# A nanobody against a Flavobacteriaceae histidine kinase

A phenylalanine on one of the target's helices lay beneath all three CDR loops of the starting nanobody. The target was a histidine kinase from Flavobacteriaceae, possibly just one domain of it.

Target sequence: MEHVVDLAYLNDISGGNELVRNKFLQVVKVEFPQEKAAYFDLMKSKKNKEAAELVHKIKNKFGILGLNNGYQIAVDYEEGLKVEDYSLKTNFETVLTVVSNYIQKI

Starting nanobody: QVQLQESGGGLVQAGGSLRLSCAASGRTSIILAMGWFRQAPGKEREFVATIIWYSGKTYYTDSVKGRFTISRDNAKNTVYLQMNSLKPDDTAVYYCAALLLPTSGPSDPRDYDYWGQGTQVTVSS

Predicted starting complex, target first:
């Protein structure tokens, strides 16, 4: 499944103002690496409920970056973690890599 | 760092109207959106409406579409909720909330950073 960043939603909530849009992208660039690192730490400690809270925060970033398929994976994965269902773990972590690669370029 | 103060609640007969206000103070330049949630006795807090500060775009829960209107006054850092055609089911404490960071949508209370104290709206039959 392909995951391609699309800024249409972020542009819309920024009112078409490029400076405002770039301010929000900078927030993503600062916050996402910390959320990603925290997610992996929590998964290593098998703290599934706390990891689901990080997945919730991370999926918001998928959504604002227009990663709609990745967003839906994260919705399902968040619920799965609450019942120890890891079937979407690899799919979710693939989207983390897409975001990591994107924010390094901006 | 942001304070929210609701006003305008009260008792009204079914079919009537009320206008809620929420004034923001403090470091208001960081607000992305402001909105309203409501909580009836024995129920969870539910999304009512939100307005995006930079675009003016509005979002409503389905049960209030066509009856409620959210608006803003940028100069006063205030949002309003005009509630028309009120029904007894609209009876609740209404909370103003502020969203500081982008999210995929404005309807999840977990994403809002600041909350007011609430104002009671009671709609009698």
């Amino acid at each position: 499944m392909e995951h391609v960043v699309d800024l249409a939603y972020l542009n819309d909530i920024s009112g078409g103002n490029e400076l405002v849009r770039n301010k929000f992208l900078q927030v993503v660039k600062v916050e996402f690496p910390q959320e990603k690192a925290a997610y992996f730490d929590l998964m290593k400690s098998k703290k599934n409920k706390e990891a689901a809270e990080l997945v919730h925060k991370i999926k918001n970033k998928f959504g604002i970056l227009g990663l709609n398929n990745g967003y839906q994976i994260a919705v399902d994965y968040e619920e799965g973690l609450k019942v120890e269902d890891y079937s979407l773990k690899t799919n979710f972590e693939t989207v983390l890599t897409v975001v990591s690669n994107y924010i390094q370029k901006i | 760092q942001v304070q929210l103060q609701e006003s305008g609640g009260g008792l009204v007969q079914a079919g009537g109207s009320l206008r809620l206000s929420c004034a923001a103070s403090g470091r208001t330049s960081i607000i992305l959106a402001m909105g309203w949630f409501r909580q009836a006795p024995g129920k969870e807090r539910e999304f009512v409406a939100t307005i995006i500060w930079y675009s003016g775009k509005t979002y409503y829960t389905d049960s209030v579409k066509g009856r409620f209107t959210i608006s803003r006054d940028n100069a006063k850092n205030t949002v309003y909720l005009q509630m028309n055609s009120l029904k007894p089911d609209d009876t609740a404490v209404y909370y103003c909330a502020a969203l500081l960071l982008p999210t995929s949508g404005p309807s999840d209370p977990r994403d809002y950073d600041y909350w007011g104290q609430g104002t009671q709206v009671t709609v009698s039959s």

All structures and outcomes here were model predictions, and none was checked by experiment. Numbering is sequential along each chain, not by an antibody scheme. Each design was made from, and compared with, the best so far, called the template.

## The edges of the site and the CDR3 tip

The first design combined S29Y in CDR1 with R110S in CDR3. S29 had grazed target K23, while R110 had packed against and hydrogen-bonded to target H56 and formed a salt bridge with E78. The design underperformed in silico and was dropped. It gave no reliable pose, so the lost salt bridge was only a possible cause.

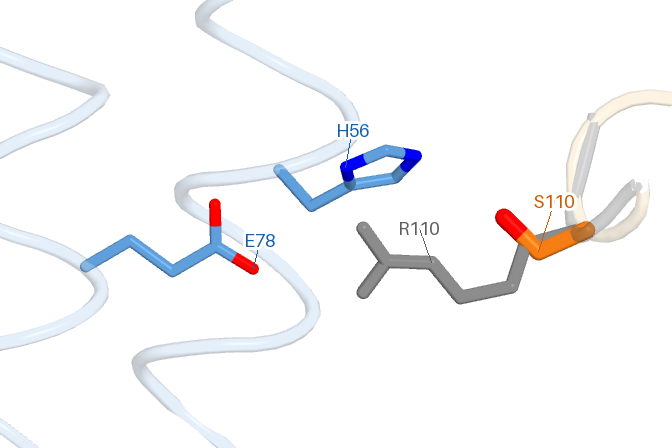
R110S laid onto the earlier pose near target H56 and E78, with the old side chain gray, the new one orange and target residues blue. In every panel, a dashed line is a polar contact in that particular model; the description keeps to bonds found in a majority of the models.

T103V and S104L changed the CDR3 tip. T103 had touched target N60 and made a backbone hydrogen bond to Y9; S104 had hydrogen-bonded to N60 and Y71. The pair was predicted to be advantageous and entered the template. V103 kept the threonine's contacts, while L104 traded hydrogen bonds for packing against target Y9, G63 and Y71. Two aromatic rings and a glycine plausibly offered a good seat for a nonpolar side chain.

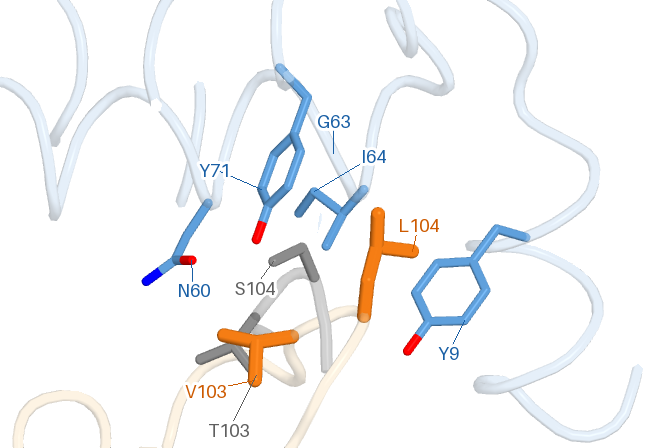
T103V and S104L among target Y9, N60, G63, I64 and Y71.

## The patch around target I13 and F24

L32F enlarged a CDR1 residue that rested on target F24. It was predicted to be tolerated, with no clear gain, and was not kept. The ring reached target I13 as well as F24, but the added contact made little difference here.

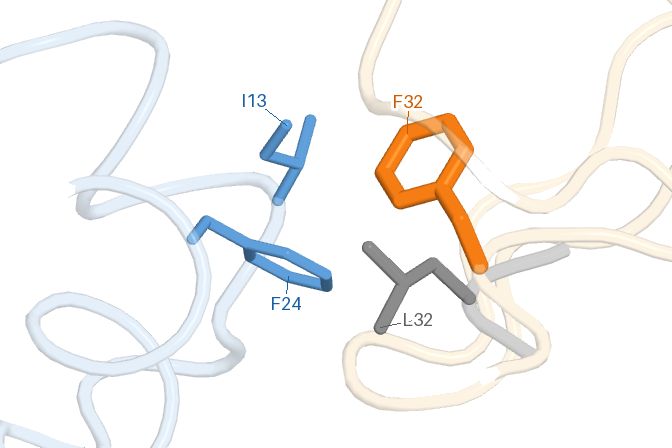
L32F beside target I13 and F24.

I52D put a charge in CDR2 where isoleucine had packed against target I13. It was inferior by the score and was set aside. The aspartate made no lasting target contact, so the loss of nonpolar packing probably mattered.

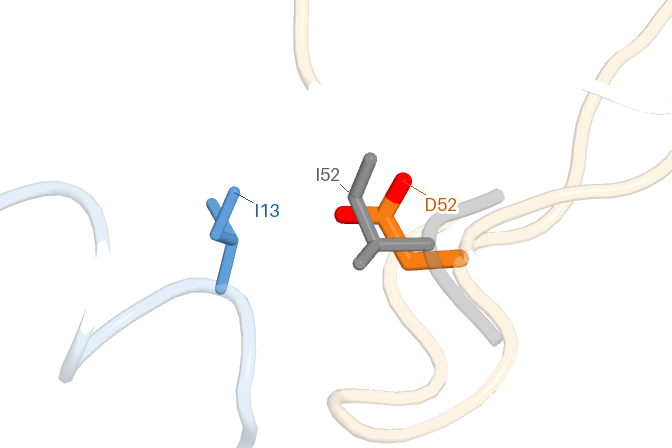
I52D near target I13.

I52P and S55P replaced two CDR2 residues that both lay against target I13. This design underperformed in silico, leaving the template unchanged. P52 lost contact, P55 only skimmed target S14 and G15, and the pose shifted, taking binder Y54 off S14 and F24. Two prolines may have distorted the loop.

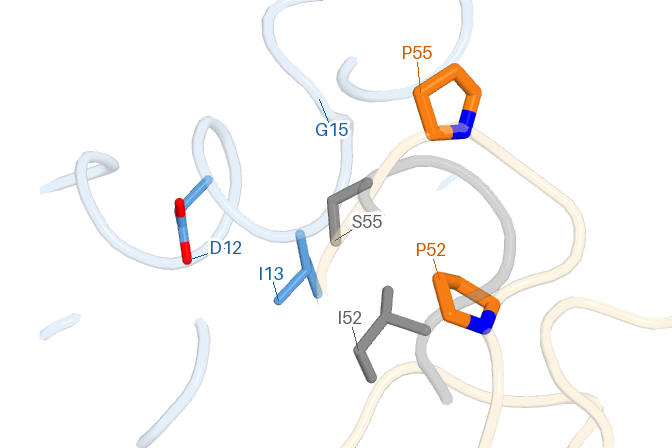
I52P and S55P near target D12, I13 and G15.

The next design combined L32F, Y54V and S55I. L32 had touched target F24, Y54 had covered S14, V20 and F24, and S55 had met I13. It outperformed the template in silico and replaced it. F32 bridged target I13 and F24, V54 kept only S14, and I55 packed on I13, while binder I30 reached F24 and I52 drew back from I13. Since L32F alone had been neutral, the gain probably involved the CDR2 changes, perhaps with the smaller valine making room for the ring.

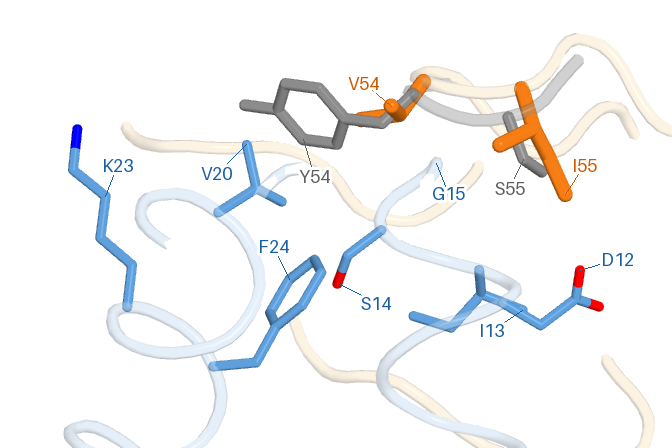
Y54V and S55I beside target I13, S14, V20 and F24.

I52D was then made on this template, where I52 only brushed target I13. It was superior by the score and was carried forward. D52 also just brushed I13; elsewhere, binder V54 gained target V20 and P102 gained Y9, while a few other contacts lapsed. The contacts did not clearly explain the gain, but with F32 and I55 covering I13, the isoleucine had probably become expendable. The same change had given opposite outcomes in two backgrounds.

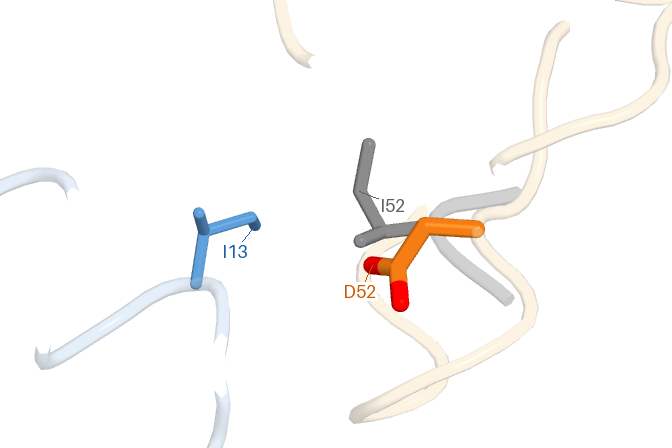
I52D, on the later template, near target I13.

## CDR3 and its neighbors across the helices

W53L in CDR2 and G105D in CDR3 altered residues with no persistent target contact. Together they were predicted to be advantageous, and both were retained. L53 stayed off the target and D105 just reached target Y71, while binder P102 regained target I64 and D111 packed against H56. The benefit may have come indirectly through loop shape, and neither change could be credited alone.

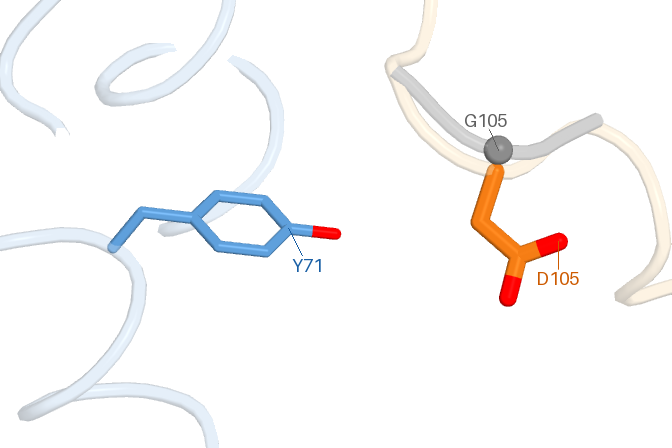
G105D near target Y71.

P102I replaced the CDR3 proline nestled among target Y9, I13, F24 and I64. It was predicted to be severely damaging and was rejected. Isoleucine touched the same four residues, though binder L101 lost F24. So small a difference hardly explained the drop; the proline ring probably held the loop in a shape that fitted.

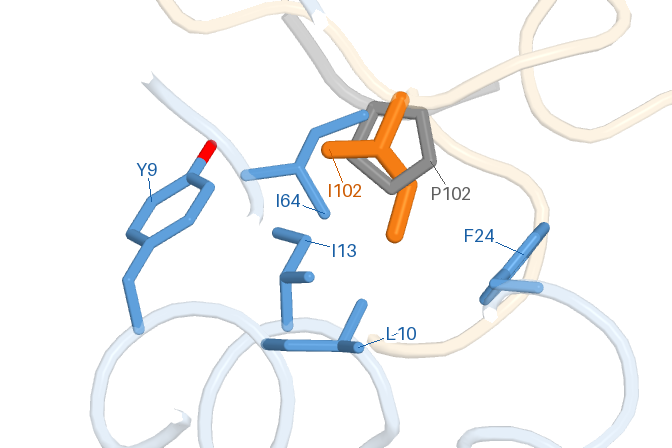
P102I among target Y9, L10, I13, F24 and I64.

S29A, I55L and R110K came together. S29 had made a backbone hydrogen bond to target K23, I55 had packed on I13, and R110 had engaged H56 and E78. The design was inferior by the score and was discarded. L55 kept I13, but A29 lost its contact, and K110 left both partners and lay near the like-charged target K82. The CDR3 tip also loosened. Lysine may have lacked arginine's flat, multi-donor end group, although the other changes could have contributed.

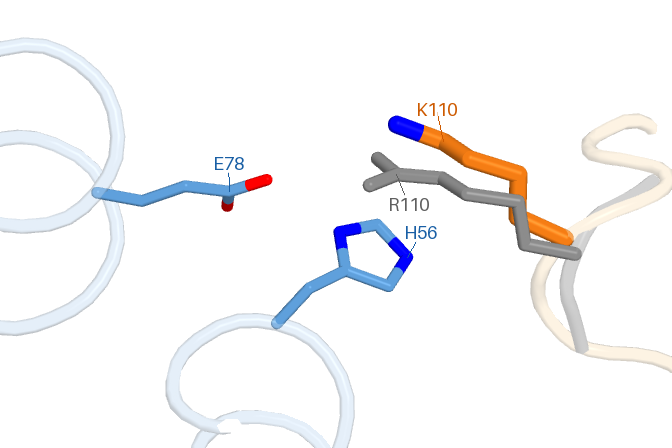
R110K near target H56 and E78.

L104Y enlarged the residue seated against target Y9, G63 and Y71. It was predicted to be tolerated, about level with the template, so leucine stayed. Tyrosine kept that packing and added hydrogen bonds to target N68 and the G63 backbone. These may only have repaid the cost of taking its hydroxyl out of water.

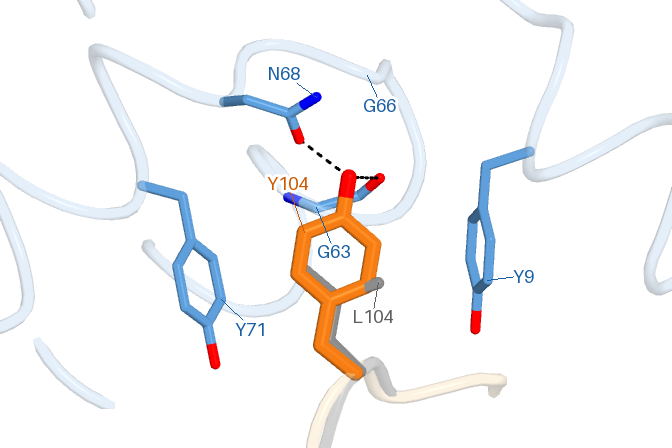
L104Y among target Y9, G63, G66, N68 and Y71.

## The polar patch around target H56

D108I and D111G removed two CDR3 carboxylates. Both had packed against target H56, and D111 had hydrogen-bonded to H56 and N60. The design underperformed badly in silico and was dropped. Both new residues only grazed H56, and a new backbone hydrogen bond from binder P102 to target N60 did not compensate. Losing the polar network was the likely cause, perhaps compounded by glycine's flexibility.

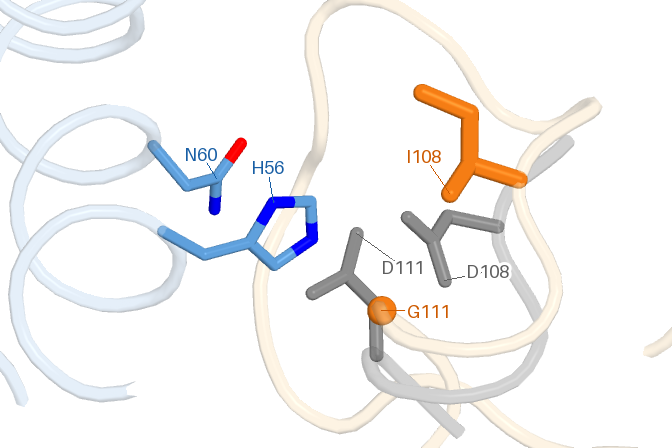
D108I and D111G near target H56 and N60.

D111L alone replaced the aspartate bonded to target H56 and N60. It was predicted to be damaging and was not kept. Leucine packed against N60 but made neither hydrogen bond, suggesting that this position needed an acceptor more than it needed bulk.

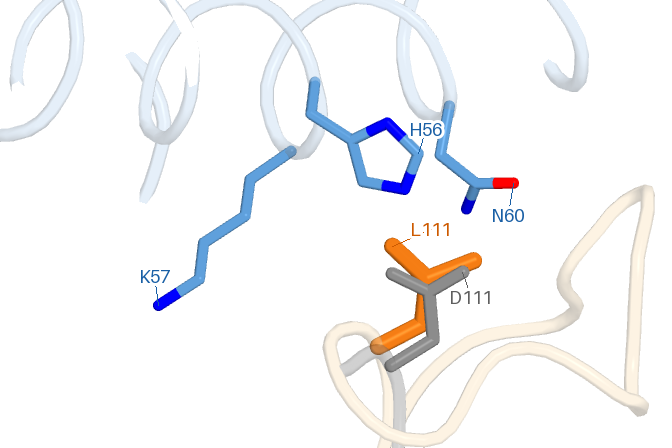
D111L beside target H56, K57 and N60.

V103L and R110Y changed the valine touching target Y9 and N60 and the arginine bridging H56 and E78. The pair was inferior by the score, and the template stood. L103 preserved the valine's contacts, while Y110 packed on target H56 and K57 without the hydrogen bond or salt bridge; binder P102 also lost Y9. The missing arginine interactions were the likelier cause, though they were not isolated.

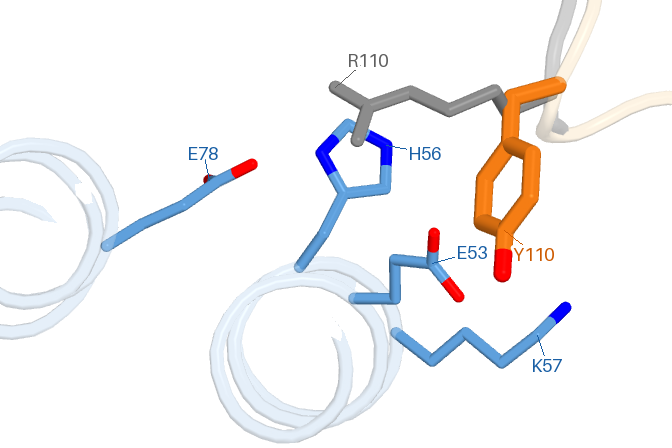
R110Y among target E53, H56, K57 and E78.

## The nonpolar surface around target F24

F32W, L101V and L104E were made together. F32 had spanned target I13 and F24, L101 in CDR3 had covered F24, V27 and I64, and L104 had sat against Y9, G63 and Y71. The design was far inferior by the score and was rejected. W32 lost I13, V101 moved from F24 and V27 toward N60 and K61, and E104 had only a backbone hydrogen bond to Y9. Packing had eroded in three places, so no one change could be blamed.

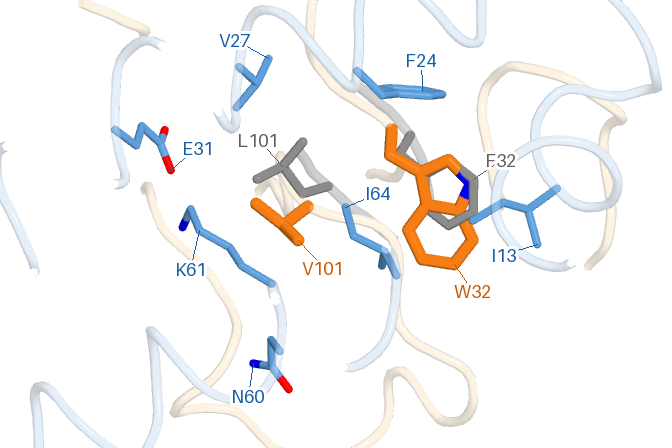
F32W and L101V among target I13, F24, V27, N60, K61 and I64.

F32L restored the original leucine where phenylalanine had bridged target I13 and F24. It underperformed in silico, so F32 stayed. Leucine reached only F24, and new packing of binder D52 on I13 did not make up for it. The ring, neutral earlier, seemed to have become useful once its surroundings had changed.

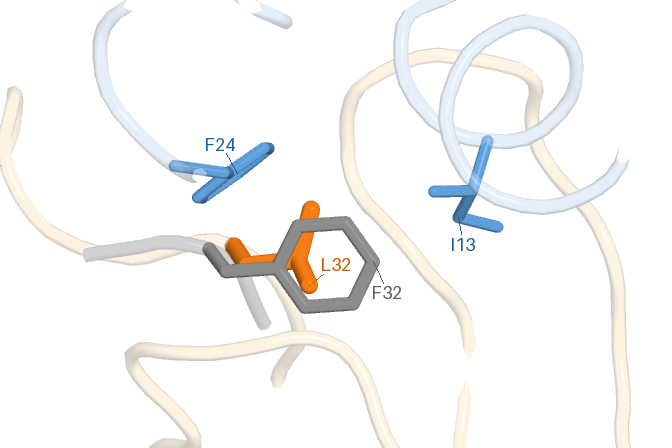
F32L beside target I13 and F24.

## What the target favored

The best design carried L32F, I52D, W53L, Y54V, S55I, T103V, S104L and G105D. It far outperformed the starting nanobody in silico, and its interface was modelled with confidence.

Best design: QVQLQESGGGLVQAGGSLRLSCAASGRTSIIFAMGWFRQAPGKEREFVATIDLVIGKTYYTDSVKGRFTISRDNAKNTVYLQMNSLKPDDTAVYYCAALLLPVLDPSDPRDYDYWGQGTQVTVSS

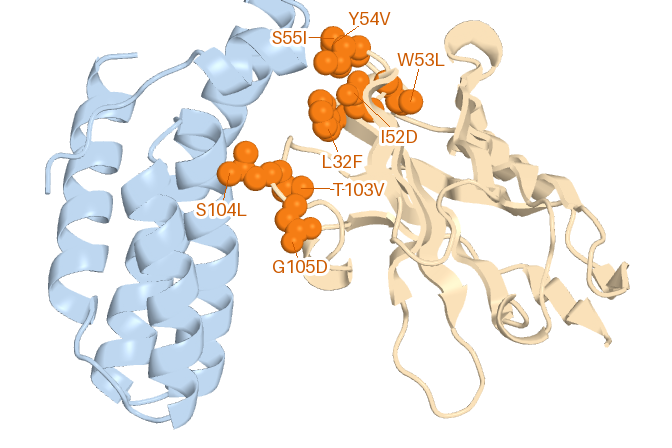
The final complex, with the target pale blue, the binder pale orange and side chains differing from the start as orange spheres.

The predictions favored well-fitted nonpolar side chains over target Y9, I13, F24, V27 and I64. On the binder, that meant proline at 102, with leucine at 101, phenylalanine at 32, and V54 and I55 covering the S14 and I13 side. Leucine or tyrosine suited position 104 against target G63 and Y71, next to a backbone hydrogen bond from V103 to Y9.

At target H56, N60 and E78, the predictions favored polar partners: aspartate at binder 111 and arginine at 110, with D108 alongside. Every design that replaced R110 or D111 fared worse, although only D111 was changed alone.

The predictions argued against replacing P102, putting paired prolines in CDR2, or trading those polar bonds for nonpolar packing. They favored a charge at binder position 52 only once other side chains covered target I13.